Q: The target is the acetolactate synthase small subunit from Brevibacillus: MNEQTIQMMVVNHPATFIRILGVYSRRGIRIDRMSINRADQQHLSNVRITVQCDSSMIDQLIKQLAKQIDVINVFKCSDRNIASKNNNQTKE

The starting antibody Fv, numbered sequentially along each chain, is: VH: QVQLVQSGAEVKKPGASVKVSCKGSGYIFINQNVHWVRQAPGQRLEWIGEIGPKINSKRYNQKFKGRVTLTVDISASTAYMELSSLRSEDTAVYYCARDMDDGDGLEIWGQGTLVTVSS VL: DVVMTQSPLSLPVTPGEPASISCRSSQSLTAPGGDSLLNWYLQKPGQSPQLLIYGASNRFSGVPDRFSGSGSGTDFTLKISRVEAEDVGVYYCMQTYDGTNTFGQGTKVEIK

The two are predicted to dock like this:
Amino acid sequence: MNEQTIQMMVVNHPATFIRILGVYSRRGIRIDRMSINRADQQHLSNVRITVQCDSSMIDQLIKQLAKQIDVINVFKCSDRNIASKNNNQTKE
Amino acid sequence: QVQLVQSGAEVKKPGASVKVSCKGSGYIFINQNVHWVRQAPGQRLEWIGEIGPKINSKRYNQKFKGRVTLTVDISASTAYMELSSLRSEDTAVYYCARDMDDGDGLEIWGQGTLVTVSS
Amino acid sequence: DVVMTQSPLSLPVTPGEPASISCRSSQSLTAPGGDSLLNWYLQKPGQSPQLLIYGASNRFSGVPDRFSGSGSGTDFTLKISRVEAEDVGVYYCMQTYDGTNTFGQGTKVEIK
Repeated sequence: MNEQTIQMMVVNHPATFIRILGVYSRRGIRIDRMSINRADQQHLSNVRITVQCDSSMIDQLIKQLAKQIDVINVFKCSDRNIASKNNNQTKE
Repeated sequence: QVQLVQSGAEVKKPGASVKVSCKGSGYIFINQNVHWVRQAPGQRLEWIGEIGPKINSKRYNQKFKGRVTLTVDISASTAYMELSSLRSEDTAVYYCARDMDDGDGLEIWGQGTLVTVSS
Repeated sequence: DVVMTQSPLSLPVTPGEPASISCRSSQSLTAPGGDSLLNWYLQKPGQSPQLLIYGASNRFSGVPDRFSGSGSGTDFTLKISRVEAEDVGVYYCMQTYDGTNTFGQGTKVEIK
């Protein structure tokens, strides 16, 4: 069990956050921290959720979150940290 | 009606490659992951890998690492599995399958594609 | 790697008789919240596999209620309360907990 953070870009509809939290709740995963911040693009929000789970379970969470309506993208923050460093070179 | 339709049977020589297609219909293609599973004659089901079209995520069974490539063509609602450096033990029926909305159950399966590797 | 072991490998049955199939894993498949990442499939003769049970105990849509799944941790069971002729085929468990998916060896159910 390790601390893991998932970040998502989502469309900010009323039901979006309930669906996202349902993925965690259905699996009984305790959320240690959650933040929601408006993105530069209107109607989009960045969501960060920190949990205690192993690497295999976090990959399963990412897979299930990616399937939720209004979730545009999702990634593990360790992957985001690697991508942020690479963004100084070329962005994809 | 939700369906996965696979390309037809193939006969290949050792060392060649094969590319099997899996066309999905009746659902929103990018919202579901596509898995590939094979079954050699008289053997158990064996998972090859999966691809998630929305974020282009890929997971592979390590047994096939370096020989298998999973891709998608979103505009055609089609997933592909390419297996290279074929050996006689790769003779099998290859299935594609779509997983669940929430979960990893493989709820919809293609009809299977027989790939025969013989000299 | 997670090893999945089914027993029995062959199960002759009489229609109307109950049947029970065991699946064991080399490591726990149970998430912190109690969900088990274990699925059951049936492959009827000449057909593609079909999903029966997901999450160890949840029947997939359209699956008759004579099928039930149970278990947690490393030990799982599929039960058929009254076997019907259409239930013949090979039953597979599959773990989905780690970064790979692994099937058991299969249990062939056939009418004696």

A: Every structure and binding outcome here comes from computation, not from experimental measurement.

Q: What happens when the first trial changes VH Ile55 to Tyr, in CDR-H2?

A: It scores far below the start, which remains the working design. Isoleucine rests against target Ala66, whereas the tyrosine variant cannot be placed reliably on the target. The ring may be too bulky here, though no dependable contacts confirm that.

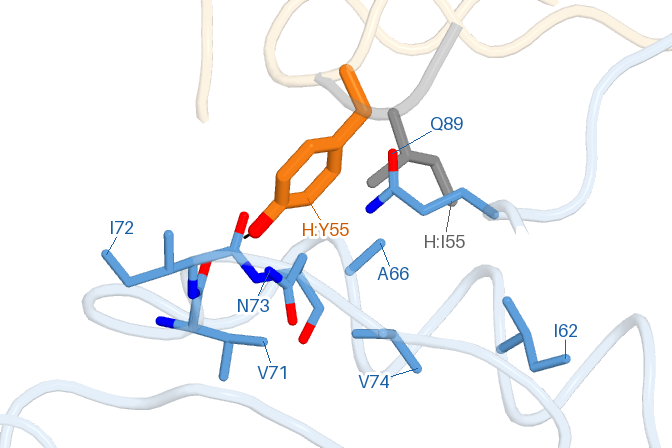
VH Ile55 to Tyr, with the old side chain gray, the new one orange and target residues, including Ala66, Val71 and Ile72, blue. In every panel, a dashed line is a polar contact in that particular model; the text follows the consensus of the predictions, so the two can differ.

Q: How does VH Arg59 to Asn fare, in the same loop?

A: It ranks about level and is not kept. Arginine only grazes target Asp59, Gln60 and Lys63, and asparagine grazes just Lys63, so there seems little to lose. VL Tyr97 drops its hydrogen bond to target Asp54 without evident cost.

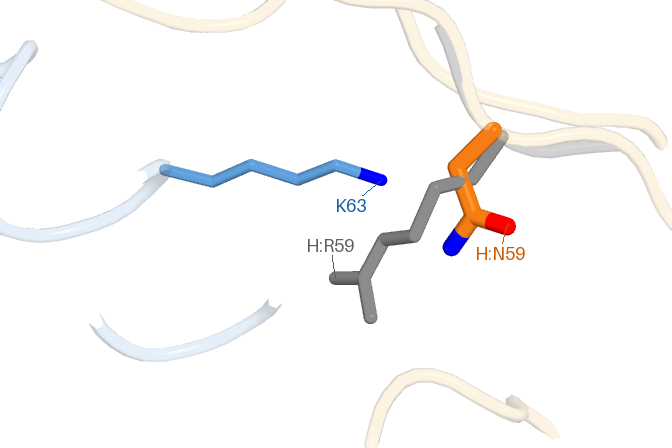
VH Arg59 to Asn near target Lys63, with the old binder laid onto the new pose.

Q: And VH Gly52 to Val, also in CDR-H2?

A: This variant is predicted to bind more tightly and becomes the working design. Glycine has no consistent contact, while valine packs against target Lys63, plausibly filling space beside the lysine's hydrocarbon stem. VH Lys54 now meets target Ile72, and VH Asp99 packs against target Lys67. In exchange, the salt bridge from VH Asp99 to target Lys63 goes, as do hydrogen bonds from VH Asp104 to target Gln64 and VL Tyr97 to target Asp54.

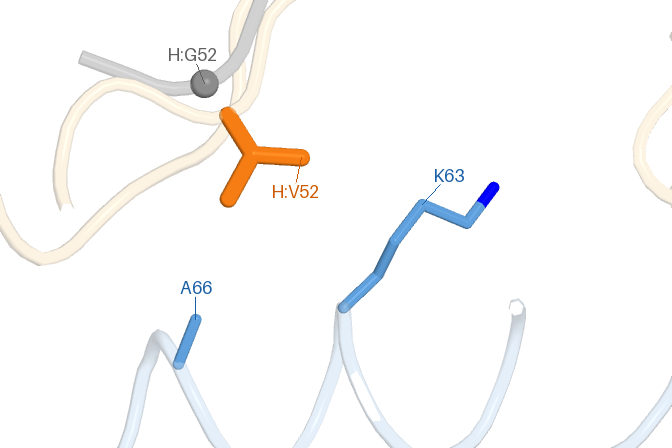
VH Gly52 to Val beside target Lys63 and Ala66.

Q: What does VH Gly103 to Asp do in CDR-H3?

A: The ranking hardly moves, so glycine stays. Its backbone hydrogen-bonds to target Gln64 and Lys67. Aspartate keeps only the bond to Lys67, and its charge finds no partner in this model.

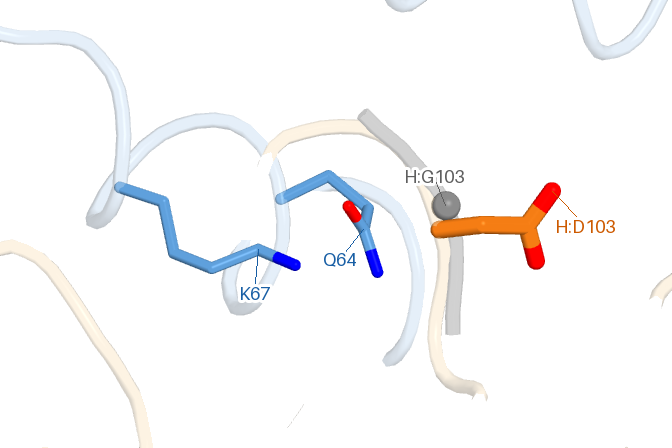
VH Gly103 to Asp with target Gln64 and Lys67.

Q: What about VL Asp98 to Ser, in CDR-L3?

A: That is a predicted gain, and it is carried forward. Both residues merely brush target Ser56, but neighbouring VL Tyr97 recovers its hydrogen bond to target Asp54. Removing a negative charge near that acidic residue may help the loop settle.

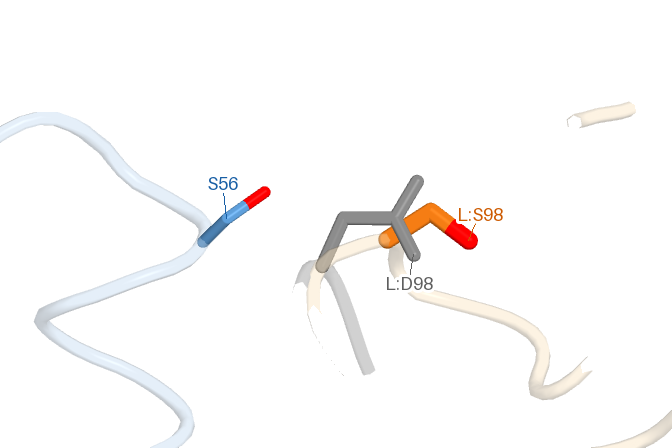
VL Asp98 to Ser next to target Ser56.

Q: With VL Ser98 in place, how does VH Gly103 to Asp compare?

A: It now scores above the working design and is adopted. Aspartate again keeps the backbone bond to target Lys67 and loses the one to Gln64, but here it also forms a salt bridge with target Arg27, against which VL Leu37 now packs. The value of this charge seems to depend on whether the surrounding design lets it reach a partner.

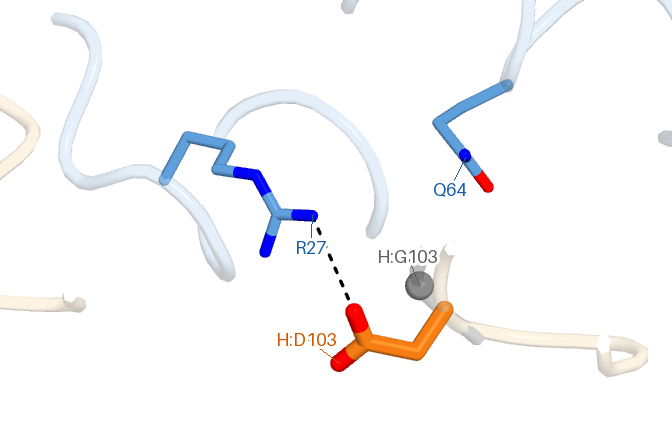
VH Gly103 to Asp with target Arg27 and Gln64.

Q: In CDR-L1, what comes of VL Gly33 to Ala?

A: The calculation disfavors it, and glycine is retained. A backbone-to-backbone hydrogen bond with target Arg27 gives way to faint contact with target Ser25 and Gly28. VH Asp103 and VL Asp35 both lose their salt bridges to that arginine, and VH Lys54 leaves target Ile72. Even a methyl group may disturb the loop's fit around Arg27.

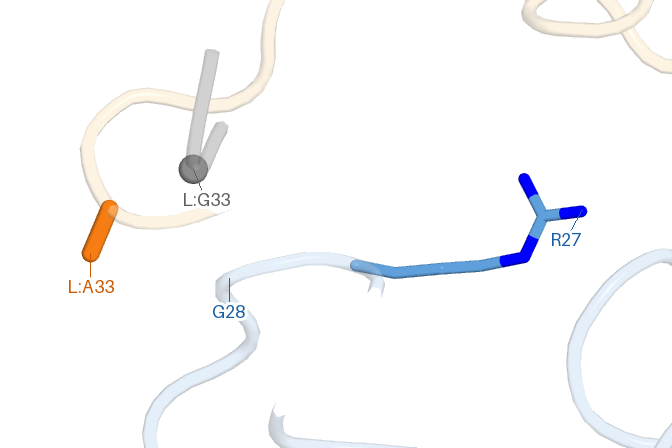
VL Gly33 to Ala beside target Arg27 and Gly28.

Q: Suppose one trial combines VH Arg59 to Thr in CDR-H2 with VH Asp99 to Glu and VH Asp102 to Glu in CDR-H3?

A: The combination ranks better, and all three enter the working design. VH Arg59, by now salt-bridged to target Asp59, becomes a threonine that just skims target Lys63. VH Glu99 keeps the aspartate's salt bridge to target Lys67 and trades packing there for a hydrogen bond to target Gln64. Where VH Asp102 has only glancing contacts, Glu102 lies against target Arg26 and makes a backbone hydrogen bond to it.

VH Lys54 also gains contact with target Val71, and VL Ala31 with target Met57. Glutamate's longer reach may suit this basic patch, but no single change can take the credit.

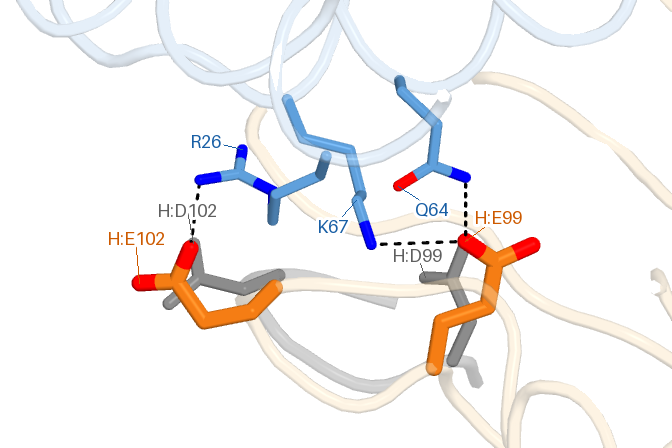
VH Asp99 to Glu and VH Asp102 to Glu with target Arg26, Gln64 and Lys67.

Q: Back in CDR-H2, how does VH Lys54 to Met do?

A: It brings a large predicted loss and is dropped. Methionine preserves the packing against target Ala66, Val71 and Ile72, but lacks the amino group that hydrogen-bonds to the target backbone at Ala66, Gln68 and Val71. This suggests that those bonds matter greatly, although VL Asp35 also loses its packing and salt bridge with target Arg27.

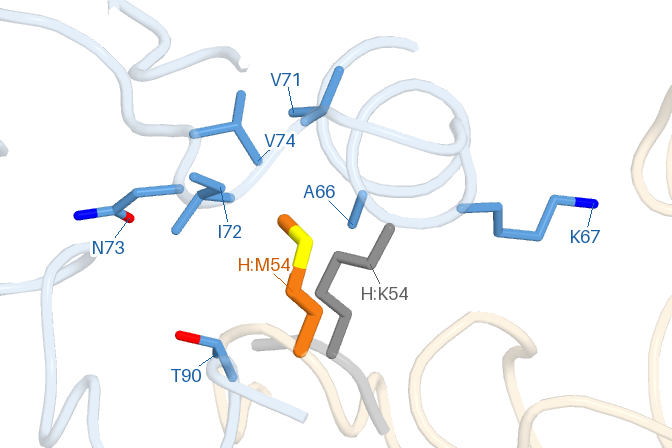
VH Lys54 to Met among target residues including Ala66, Val71 and Ile72.

Q: And VH Lys54 to Tyr?

A: It ranks far worse, so lysine stays. The prediction gives no trustworthy binding arrangement to inspect. A rigid ring probably cannot reproduce the way lysine's flexible, charged tip reaches the target's backbone carbonyls.

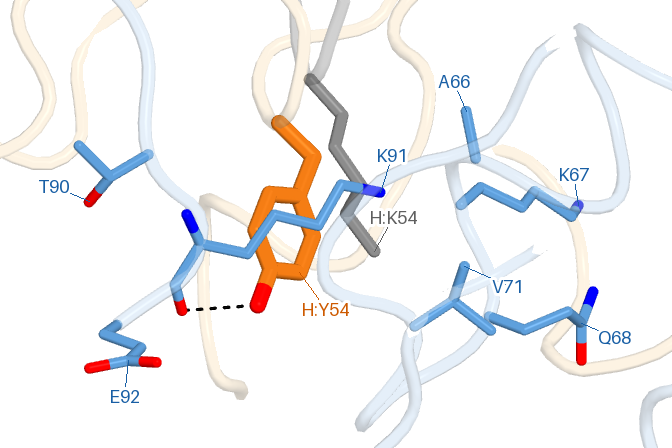
VH Lys54 to Tyr with target residues including Ala66, Gln68 and Val71.

Q: What follows from VH Glu102 to Gly, VL Pro32 to Lys and VL Tyr97 to Gln together?

A: The variant is predicted to bind far more weakly, and none is kept. VH Gly102 holds the backbone bond to target Arg26 but gives up the packing. In CDR-L1, proline's contact with target Met1 is replaced by a lysine that scarcely reaches target Gly28. VL Gln97 makes a backbone bond to target Gln60, but loses tyrosine's hydrogen bond to target Asp54 and its packing across Asp54, Ser56 and Met57. Widespread loss of packing is a likely cause, though each change's share is unknown.

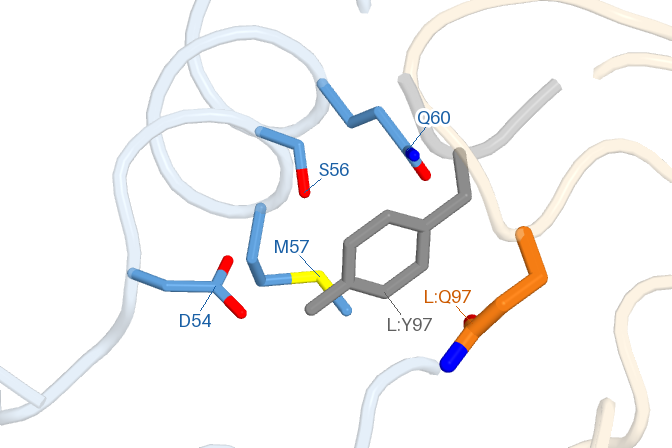
VL Tyr97 to Gln with target Asp54, Ser56, Met57 and Gln60.

Q: Where does VL Ser98 to Thr land?

A: It is roughly even with the working design, which keeps serine. Either small hydroxyl side chain only brushes target Ser56, and the extra methyl finds nothing new.

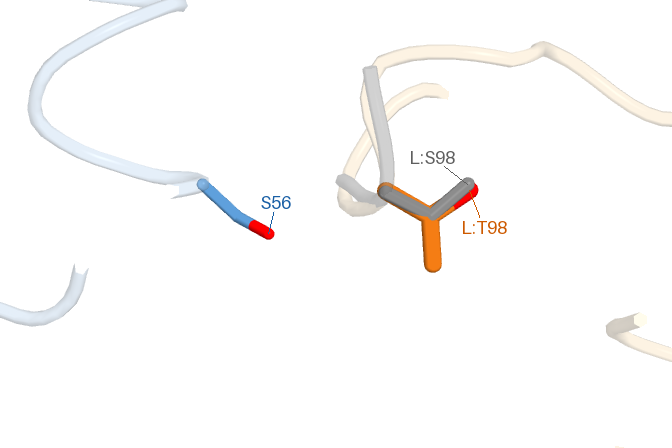
VL Ser98 to Thr next to target Ser56.

Q: One position along CDR-L3, what about VL Gly99 to Tyr?

A: There is no clear predicted difference, and it is not adopted. Glycine's backbone hydrogen bond to target Lys63 is exchanged for ring packing against target Ser55, Ser56 and Asp59, while VL Tyr97 loses contact with Ser56. The gains and losses may cancel.

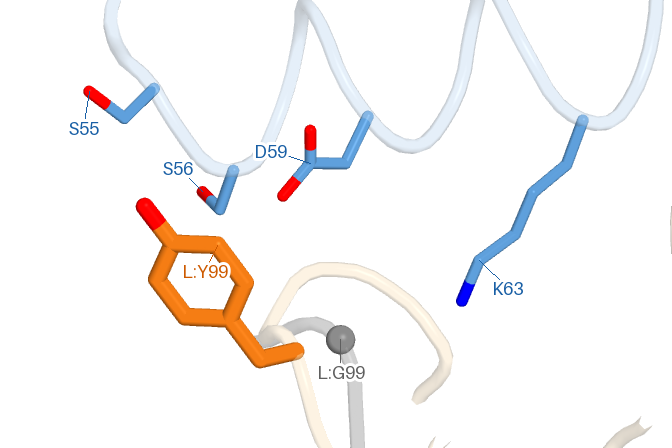
VL Gly99 to Tyr with target Ser55, Ser56, Asp59 and Lys63.

Q: How does VL Ser98 to Arg compare?

A: It scores about the same, so serine remains. Serine grazes target Ser56, and arginine does little more, skimming target Asp54 as well without forming a salt bridge. A hydrogen bond gained between VH Asp104 and target Gln60 brings no evident benefit.

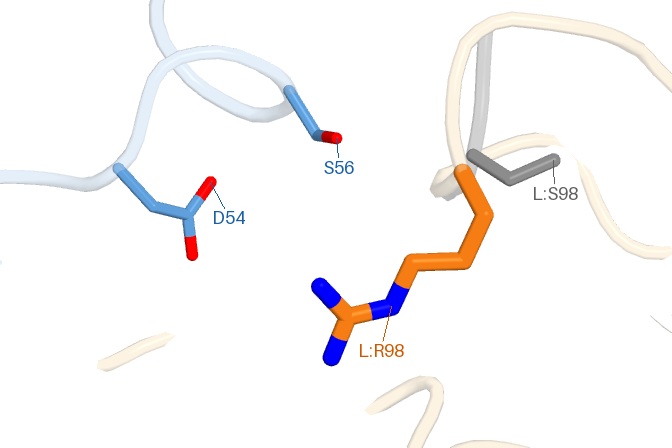
VL Ser98 to Arg near target Asp54 and Ser56.

Q: What is the result of VL Gly33 to Trp, in CDR-L1?

A: It scores below the working design and is set aside. Glycine at this stage sits only lightly against target Arg27 and Gly28, whereas tryptophan packs against target Arg27, Ile29, Cys53 and Met57. However, VH Asp103 loses its salt bridge to Arg27, VL Ala31 leaves Met57, and the backbone bond of VH Glu102 moves from target Arg26 to Arg27. As with alanine, a side chain here appears to upset the neighbouring contacts.

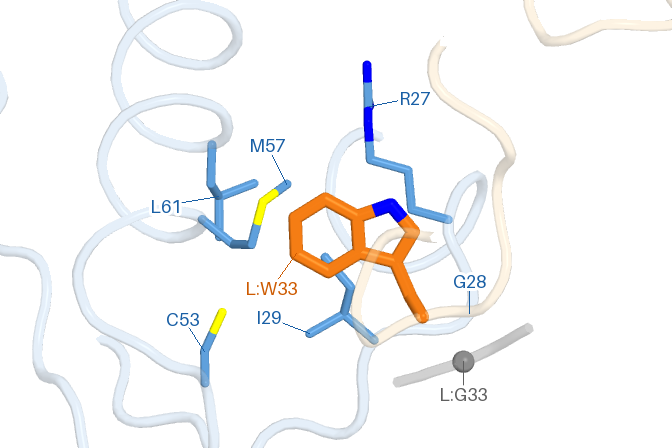
VL Gly33 to Trp among target residues including Arg27, Ile29, Cys53 and Met57.

Q: And VL Gly99 to Gln?

A: The calculation has no real preference, and glycine stays. Its backbone hydrogen bond to target Lys63 is replaced by a bond from glutamine to target Asp59, apparently an even trade.

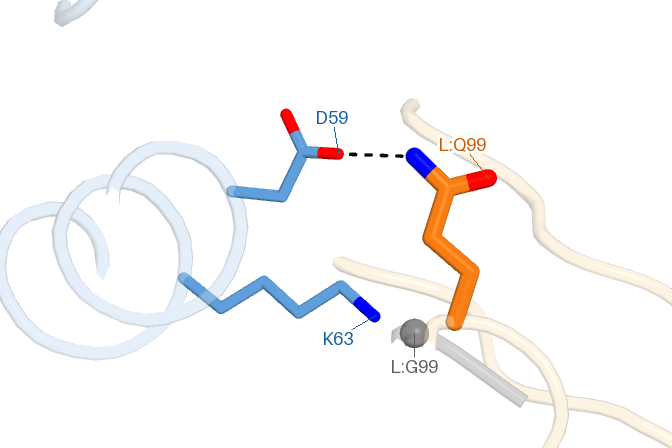
VL Gly99 to Gln with target Asp59 and Lys63.

Q: What about VH Ile30 to Leu and VH Asn33 to Ser in CDR-H1, along with VL Ser98 to Phe?

A: The set is strongly disfavored, leaving the working design unchanged. VH Leu30 loses isoleucine's slight touch on target Ala66. VH Ser33 still lies against target Lys67 but lacks asparagine's hydrogen bond to the backbone of target Lys63. VL Phe98 grazes target Gln60 instead of Ser56.

The binder also shifts. VH Glu50 and Val52 gain contacts with target Lys67, while VH Glu99, Met100 and Glu102 lose their hydrogen bonds to target Gln64, Lys67 and Arg26, respectively. That loosening of CDR-H3 may explain the result, but it cannot be traced to one change.

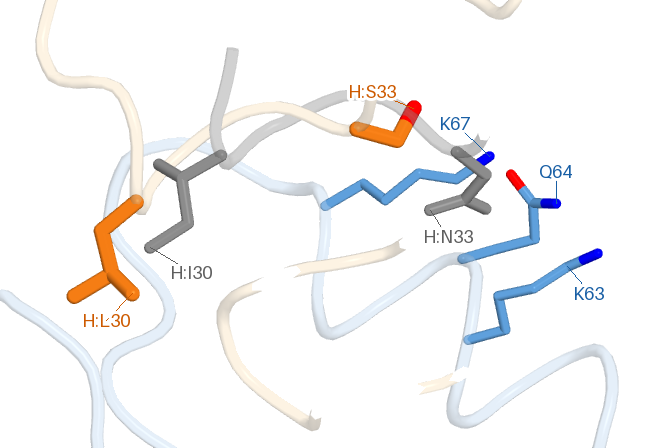
VH Asn33 to Ser and VH Ile30 to Leu with target Lys63, Gln64 and Lys67.

Q: Which design ranks best overall?

A: It is the one carrying VH Gly52 to Val, Arg59 to Thr, Asp99 to Glu, Asp102 to Glu and Gly103 to Asp, plus VL Asp98 to Ser. It scores far above the start, and its interface is modelled with confidence.

Its sequence is: VH: QVQLVQSGAEVKKPGASVKVSCKGSGYIFINQNVHWVRQAPGQRLEWIGEIVPKINSKTYNQKFKGRVTLTVDISASTAYMELSSLRSEDTAVYYCAREMDEDDGLEIWGQGTLVTVSS VL: DVVMTQSPLSLPVTPGEPASISCRSSQSLTAPGGDSLLNWYLQKPGQSPQLLIYGASNRFSGVPDRFSGSGSGTDFTLKISRVEAEDVGVYYCMQTYSGTNTFGQGTKVEIK

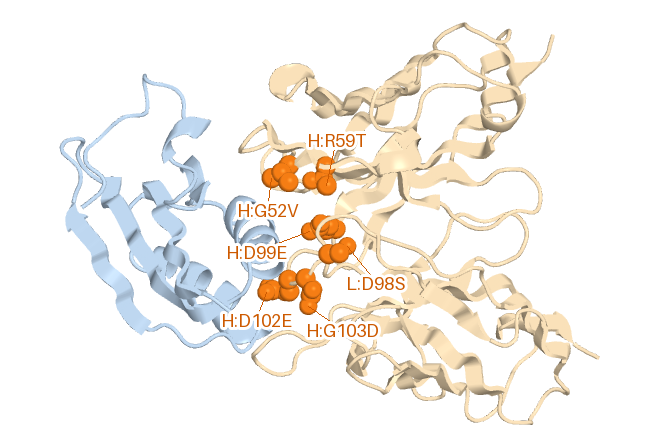
The whole complex, with the target pale blue, the binder pale orange and side chains that differ from the start as orange spheres.

Q: What does this target want from a binder?

A: The predictions favor acidic side chains that reach its basic helical residues: VH Glu50 for target Lys63, VH Glu99 for target Lys67, and VH Asp103 with VL Asp35 for target Arg27. They also favor hydrogen-bond donors facing the target backbone, most clearly VH Lys54 and possibly VH Asn33.

For packing, a compact hydrophobic residue at VH 52 suits target Lys63. The best design also lays VH Glu102 against target Arg26 and the aromatic VL Tyr97 across target Asp54, Ser56 and Met57, though neither is tested alone. At VL 98, serine is preferred to aspartate, and threonine or arginine does about as well as serine. VL 99 accepts tyrosine or glutamine without benefit.

The predictions argue against tyrosine at VH 54 or 55, against packing without hydrogen bonding at VH 54, and against adding a side chain to VL Gly33, where extra contact seems not to repay disturbing the charge pairing around target Arg27.